# A nanobody against a Catenibacterium galactokinase N-terminal domain-containing protein

The starting design is a 112-residue nanobody set against a mostly helical face of its target, a galactokinase N-terminal domain-containing protein from Catenibacterium. All structures and binding outcomes here are computed predictions, not measurements.

Target sequence: MKASEVLQRLSSGEMIPLLRGIYSENIDEQVLRYKEAIQSFMDYYGDQDIMIFSVPGKCEIGGNHTDHQQGRVLASAIQLDSIGIVGKQDRYVKVIYNELNINEIDTENIKYNEAKKGTMESLINGVLFGLNQKNYHIGGFNAYIQCDIPRNVGLGSSANFNIMIGTIINYLFEYP

Starting nanobody: EVQLVESGGGLVQAGGSLRLSCVASGIDVEKDRLAWYRQPPGNERDWVATIRGKILTYADSVKGRFTVSRDNAKNTLYLQMNSLEPEDTATYYCWDLNDLIWGQGTLVTVSS

A model of the two together, with the target as the first chain:
């Protein structure tokens, strides 16, 4: 489905039931947030077929015995997420993260650079390099990622970003 | 009330040039996300270009031949089309991505 078509369906309210399956409250704010993310994708990548991913900040399922503080912090973390607007392309991985342009990666020339360890580029390269060493086919994609996970809320932004990138790649290329 | 009115379409020979205009009212072309689309005869609308602030993005099929610009004083968006090819034949539309409003379109015909 084209990004422009998804925008129209969000504006018509057609996507509200889907968003209620993900978010417990503030659905109107989520509609606006998703629209802005798709518009931002189109600013950088134009109108193309897209997929939408949501990766929550943290979910502490096994820690119920430590919930002597009513668990409100855990519930808040569950409703905070990163969203990814993603379109396929053949060769390059292009990522915008919270309006920050990450250096593009040529999937036909994947190299892991130890000197860039700790950068978002190196995280993406690490995932792609690992898959390439396992002889999995790797293609490119265009992604706009918006992370709303604040500091000190469970899963850190780096780990969430890795999960987002892994989820995108696994879905697009259908690895076992 | 948001309105977008395209003009400047017409018949042109291959290799020629044409400039389209989109006059806007009810929005500010400097601030809004605006795009050019085209619909070839019997086909769906295809994205051509997007402008937001200083960000300009073009479809691969038109890069280097088409240029988007705007005149903020006239509240007008332009599409300069150079090196036109018969496959550029289409009705061209201006679209406001913020309000999801389309213009009525202007026909461009490129003869070989």
């Amino acid at each position: 489905m084209k990004a422009s078509e998804v925008l129209q369906r969000l504006s018509s309210g057609e996507m509200i039931p889907l968003l209620r399956g993900i978010y417990s409250e503030n659905i109107d704010e989520q509609v606006l947030r998703y629209k802005e993310a798709i518009q931002s994708f189109m600013d950088y990548y134009g109108d193309q077929d897209i997929m939408i991913f949501s990766v929550p900040g943290k979910c502490e399922i096994g820690g119920n015995h430590t919930d002597h503080q009513q668990g409100r912090v855990l519930a808040s973390a569950i409703q905070l997420d990163s969203i990814g607007i993603v379109g396929k392309q053949d060769r390059y991985v292009k990522v915008i993260y919270n309006e920050l342009n990450i250096n593009e990666i040529d999937t036909e020339n994947i190299k892991y650079n130890e000197a860039k360890k700790g950068t978002m580029e190196s995280l993406i390269n690490g995932v792609l390099f690992g898959l390439n060493q396992k002889n999995y086919h790797i293609g490119g994609f265009n992604a706009y990622i918006q992370c709303d996970i604040p500091r000190n809320v469970g899963l850190g932004s780096s780990a969430n970003f890795n999960i987002m990138i892994g989820t995108i790649i696994n879905y697009l290329f259908e690895y076992p | 009330e948001v309105q977008l009115v395209e003009s400047g379409g017409g018949l042109v020979q291959a290799g020629g040039s044409l400039r389209l205009s989109c006059v806007a009212s009810g929005i500010d072309v400097e601030k809004d996300r605006l795009a050019w689309y085209r619909q070839p005869p019997g086909n769906e609308r295809d994205w051509v270009a997007t402008i937001r602030g200083k960000i300009l993005t073009y479809a691969d099929s038109v890069k280097g031949r088409f240029t988007v610009s705007r005149d903020n004083a006239k509240n007008t968006l332009y599409l300069q089309m150079n090196s036109l090819e018969p496959e550029d034949t289409a009705t061209y539309y201006c679209w406001d991505l913020n309000d999801l409003i389309w213009g009525q379109g202007t026909l461009v015909t490129v003869s070989s």

Numbering is sequential along each chain, not by an antibody scheme. The binder's R33 (CDR1) forms salt bridges with target E36 and D43, and its R52 (CDR2) with target D43 and E99. Binder I55 and T57 lie against target Y44 and Y45, while framework Y37 and W47 meet the target loop at G46 and D47. In CDR3, W95, L97 and L100 cover target S4, L7, Q8 and M42.

Each candidate is compared with its parent, the best design up to that point.

## L to K at position 97

With this mutation, predicted binding comes out far weaker than the parent's. Binder L97 packs against target M42 and hydrogen-bonds through its backbone to target Q39. The lysine candidate has no reliable pose, perhaps because a charge suits this nonpolar spot poorly.

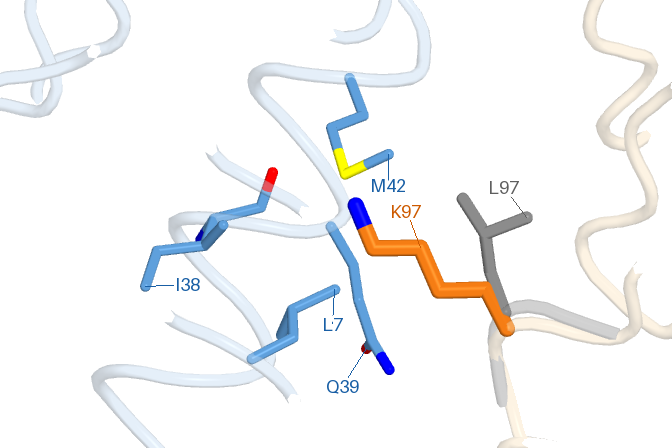
L to K at position 97, laid onto the parent's pose near target L7, I38, Q39 and M42, with the old side chain gray, the new one orange and target residues blue. Only one of the repeated predictions is pictured each time, with dashes for its possible hydrogen bonds; the text goes by what most predictions agree on, which may be fewer bonds.

## K to N at position 31, L to I at 56, L to M at 97

Together: a better predicted binder, and the new parent. Positions 31 and 56 make no lasting target contact before or after. M97 gives up the backbone hydrogen bond but touches target L7 and Q39 as well as M42. Binder W95 gains contact with target M42, and R33 a hydrogen bond to target S40. Methionine's flexible reach may help, though this candidate cannot apportion credit.

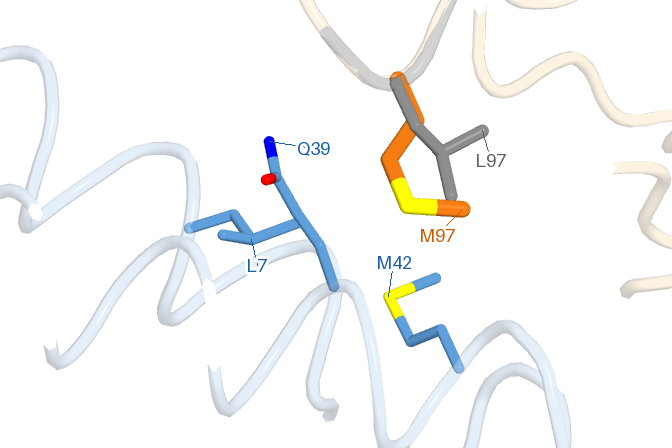
L to M at position 97, with target L7, Q39 and M42.

## I to R at position 55, M to L at 97, N to Y at 98

The modelled interface after these mutations is much less stable. In the parent, I55 rests on target Y44, M97 spans target L7, Q39 and M42, and N98 only grazes target Q39. No dependable pose emerges, and the three effects cannot be separated.

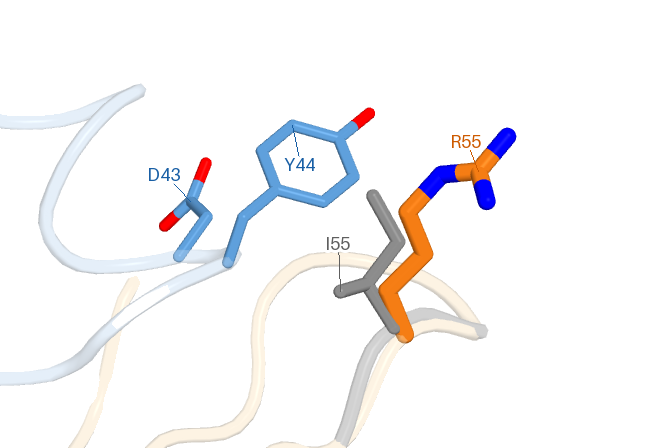
I to R at position 55, laid onto the parent's pose near target D43 and Y44.

## R to K at position 33, R to N at 52, M to S at 97

Predicted binding deteriorates sharply, with no settled pose. Both arginines that pair with target D43 are replaced, and serine is probably too small to cover methionine's nonpolar patch. Any of these could contribute.

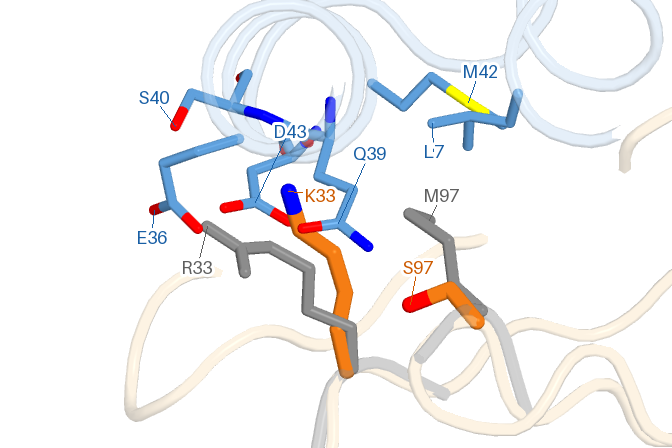
R to K at position 33 and M to S at 97, laid onto the parent's pose near target L7, E36, Q39, S40, M42 and D43.

## R to P at position 52

With proline in place, the binder is expected to hold the target about as before, and the parent stays. P52 still packs on target D43 but cannot form the salt bridges to target D43 and E99. Binder R33 also loses its bond to target S40. These links appear dispensable in this candidate.

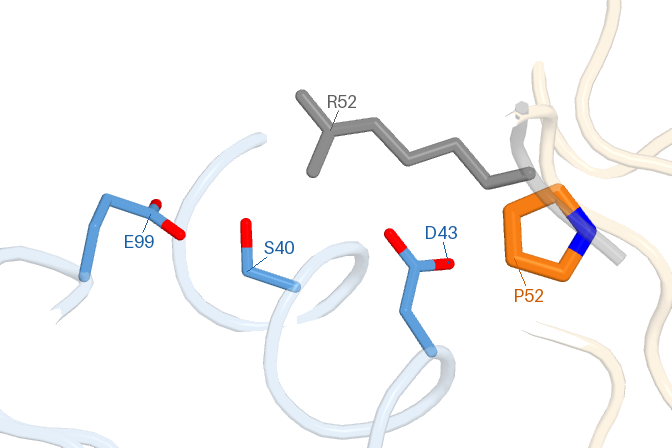
R to P at position 52, with target S40, D43 and E99.

## I to K at position 55

Following this mutation, the complex shows impaired predicted binding. Lysine keeps isoleucine's contact with target Y44 and also touches target D43, without forming a salt bridge. Binder R33 loses its bond to target S40. A branched nonpolar side chain may suit the tyrosine ring better than a flexible charged one.

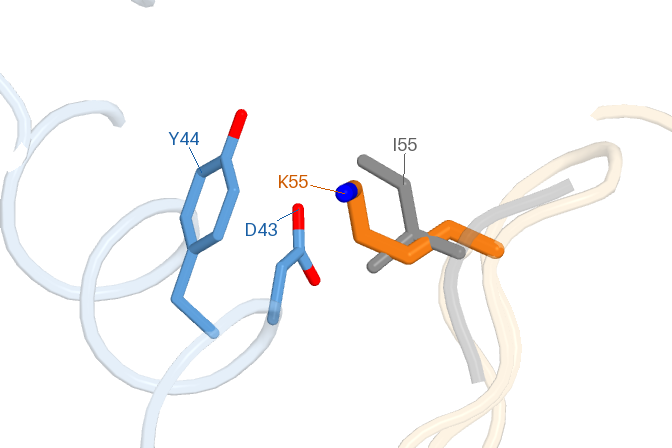
I to K at position 55, with target D43 and Y44.

## D to N at position 99

With this CDR3 mutation, computed binding comes out stronger, and the candidate becomes the parent. Neither side chain steadily touches the target, and binder R33 loses its bond to target S40, so contacts do not explain the gain. Removing a negative charge might help against an acidic surface.

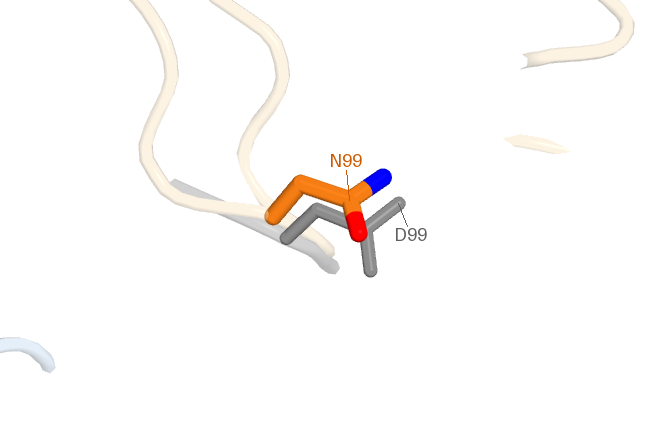
D to N at position 99, with no target residue close enough to draw.

## R to N at position 33, M to P at 97, L to R at 100

This combination: a far worse predicted binder, lacking a credible pose. It removes R33's salt bridge to target D43, constrains the backbone where M97 packs, and puts a charge where L100 meets target L7 and Q8. Their separate costs are unknown.

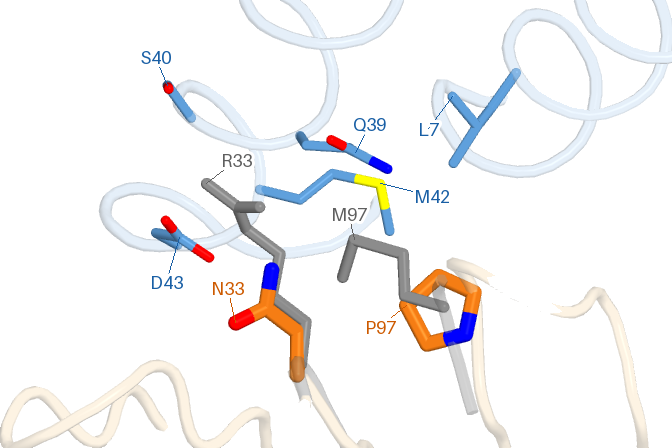
R to N at position 33 and M to P at 97, laid onto the parent's pose near target L7, Q39, S40, M42 and D43.

## N to L at position 31, I to R at 55, M to L at 97

After these mutations, the interface is predicted to be far less stable, and the pose is uncertain. Binder N31 has no persistent contact to lose. Suspicion falls more on replacing I55 against target Y44 and M97 against target L7 and M42, but neither is isolated.

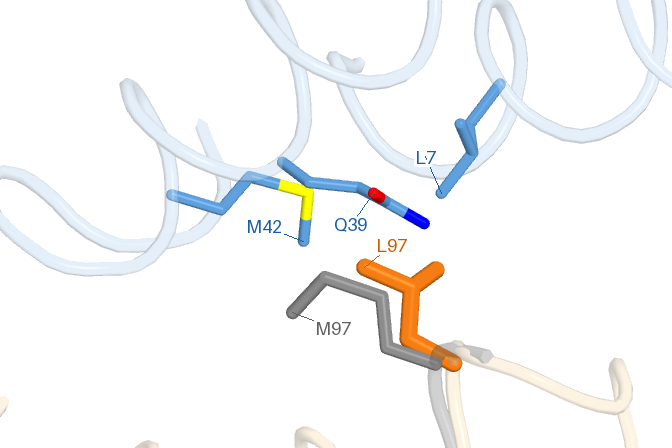
M to L at position 97, laid onto the parent's pose near target L7, Q39 and M42.

## M to L at position 97

Modelled binding deteriorates with this single reversal. Leucine restores the backbone hydrogen bond to target Q39, and binder R33 regains target S40. However, position 97 no longer packs on target L7 or Q39, and binder W95 loses target M42. Methionine's broader packing seems worth more than the hydrogen bonds.

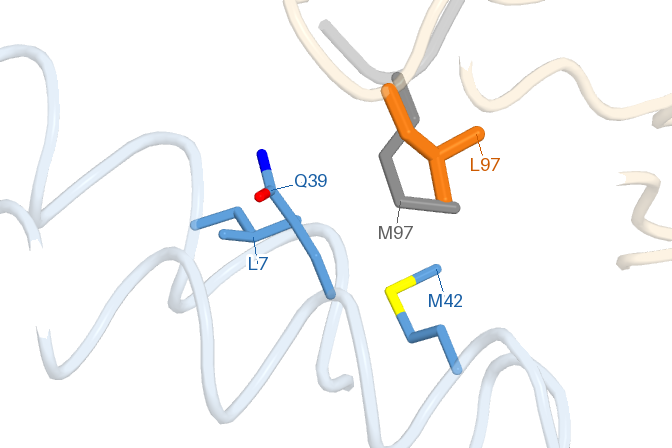
M to L at position 97, with target L7, Q39 and M42.

## K to E at position 54

Once this CDR2 mutation is made, the binder is predicted to hold the target more tightly, and it becomes the parent. Neither residue makes a steady target contact, leaving the gain unexplained. The added negative charge also argues against a simple rule that a more positive binder is better.

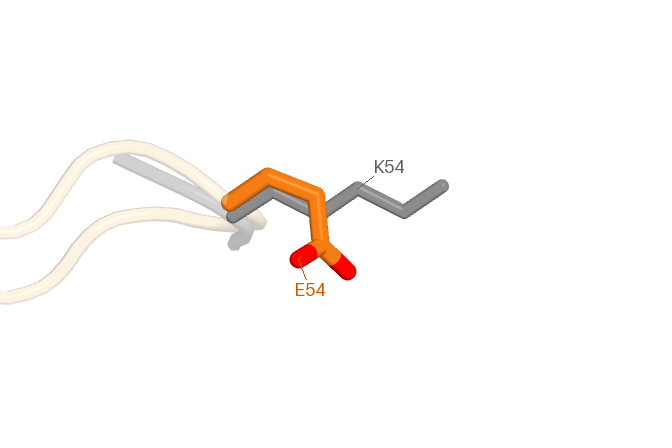
K to E at position 54, with no target residue close enough to draw.

## R to V at position 52

Following this mutation, the complex shows severely impaired predicted binding. Valine packs on target D43 without the salt bridge, and binder I55 loses the contact it makes with D43 in this parent. Proline also lacked the salt bridge and was tolerated, so loop shape or the different parent may matter.

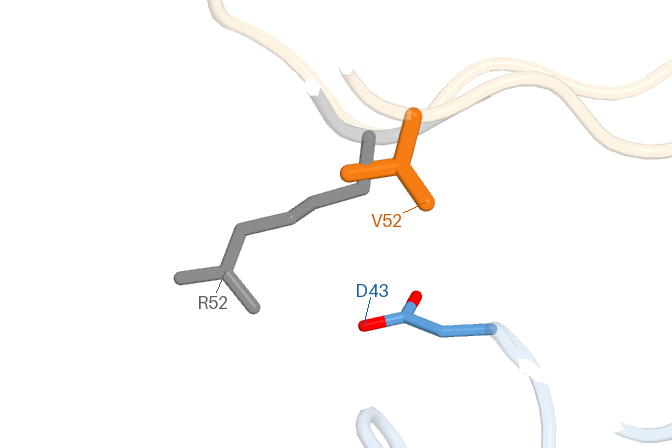
R to V at position 52, with target D43.

## N to D at position 31, I to R at 55, M to L at 97

With these mutations, predicted binding comes out far weaker. Position 31 remains without a steady contact. R55 keeps the packing on target D43 and Y44 and adds a hydrogen bond to Y44. L97 retains only target M42, which binder W95 loses. The drop exceeds that from leucine alone in an earlier parent, suggesting the other mutations add a cost.

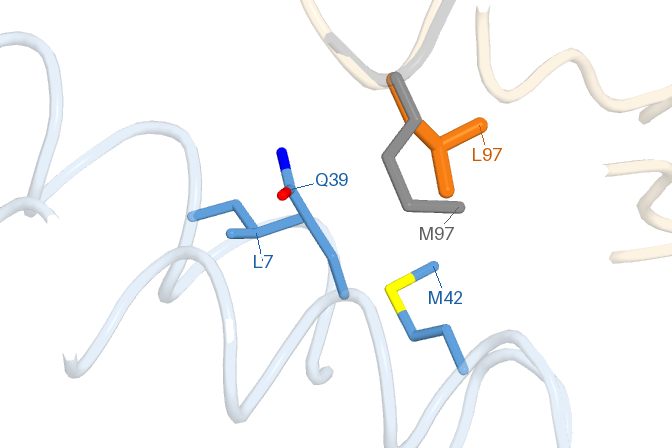
M to L at position 97, with target L7, Q39 and M42.

## R to K at position 33

Lysine here: a much worse predicted binder, with no trustworthy pose. In the parent, R33 forms salt bridges with target E36 and D43 and hydrogen bonds with target Q39 and S40. Lysine keeps the charge, so arginine's broad guanidinium group, which can engage several partners at once, probably matters.

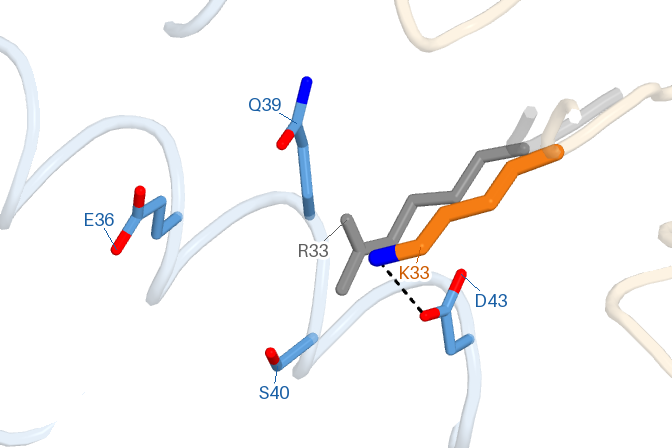
R to K at position 33, with target E36, Q39, S40 and D43.

## R to Y at position 33

The computed interface after this mutation is far less stable, and no convincing pose forms. Tyrosine offers bulk and a hydroxyl, but cannot reproduce arginine's salt bridges to target E36 and D43.

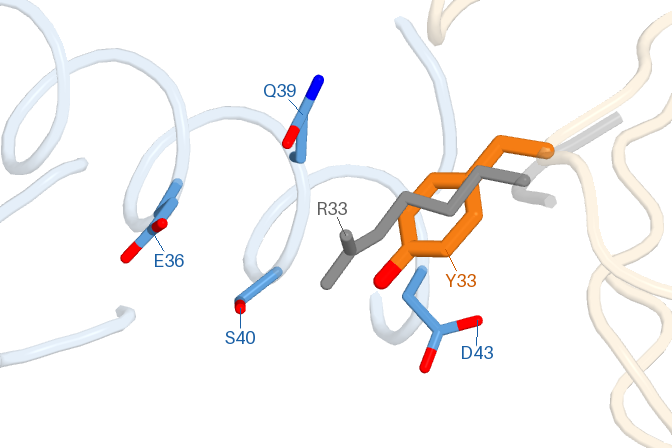
R to Y at position 33, with target E36, Q39, S40 and D43.

## R to F at position 33

Predicted binding deteriorates greatly. The binder adopts a different pose, with F33 against target I22 and S54. A nonpolar ring presumably cannot anchor it among the acidic and polar residues that arginine engages.

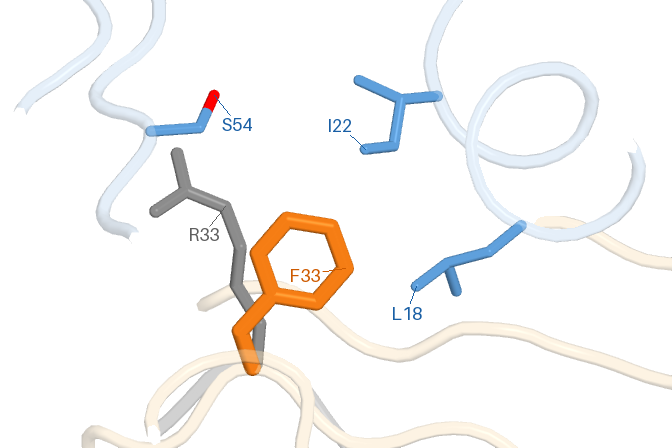
R to F at position 33, with the parent laid onto the new pose near target L18, I22 and S54.

## The final design and what this target wants

The best design carries K to N at position 31, K to E at 54, L to I at 56, L to M at 97 and D to N at 99. Its predicted binding is far better than the starting design's, with moderate confidence in the interface.

Final nanobody: EVQLVESGGGLVQAGGSLRLSCVASGIDVENDRLAWYRQPPGNERDWVATIRGEIITYADSVKGRFTVSRDNAKNTLYLQMNSLEPEDTATYYCWDMNNLIWGQGTLVTVSS

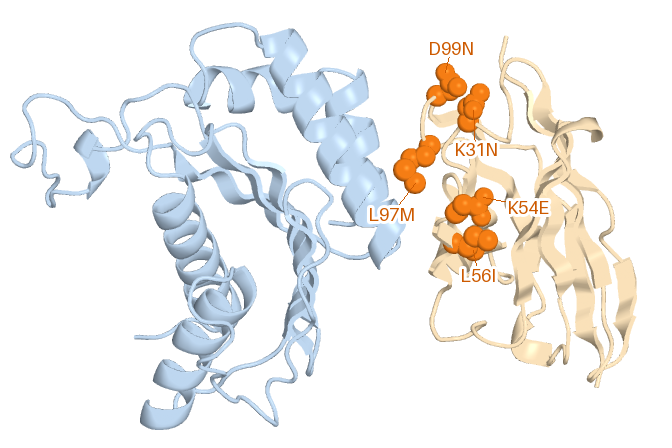
The final complex, with the target pale blue, the binder pale orange and side chains that differ from the start as orange spheres.

The predictions favor arginine at binder position 33, facing target E36, Q39, S40 and D43. Lysine and aromatic replacements all fare much worse. At position 97 they favor methionine, long and nonpolar, over leucine or lysine for covering target L7 and M42. Binder W95 and L100 flank it, while Y37, W47 and T57 hold target residues D43 to D47, though none of these five is tested alone.

Against target Y44, the predictions prefer isoleucine at position 55, and every candidate with a positive charge there fares worse. Arginine is a safe choice at 52, where proline is tolerated in one parent and valine is costly in another. Finally, they favor binder E54 and N99, so positions without steady target contacts also deserve attention.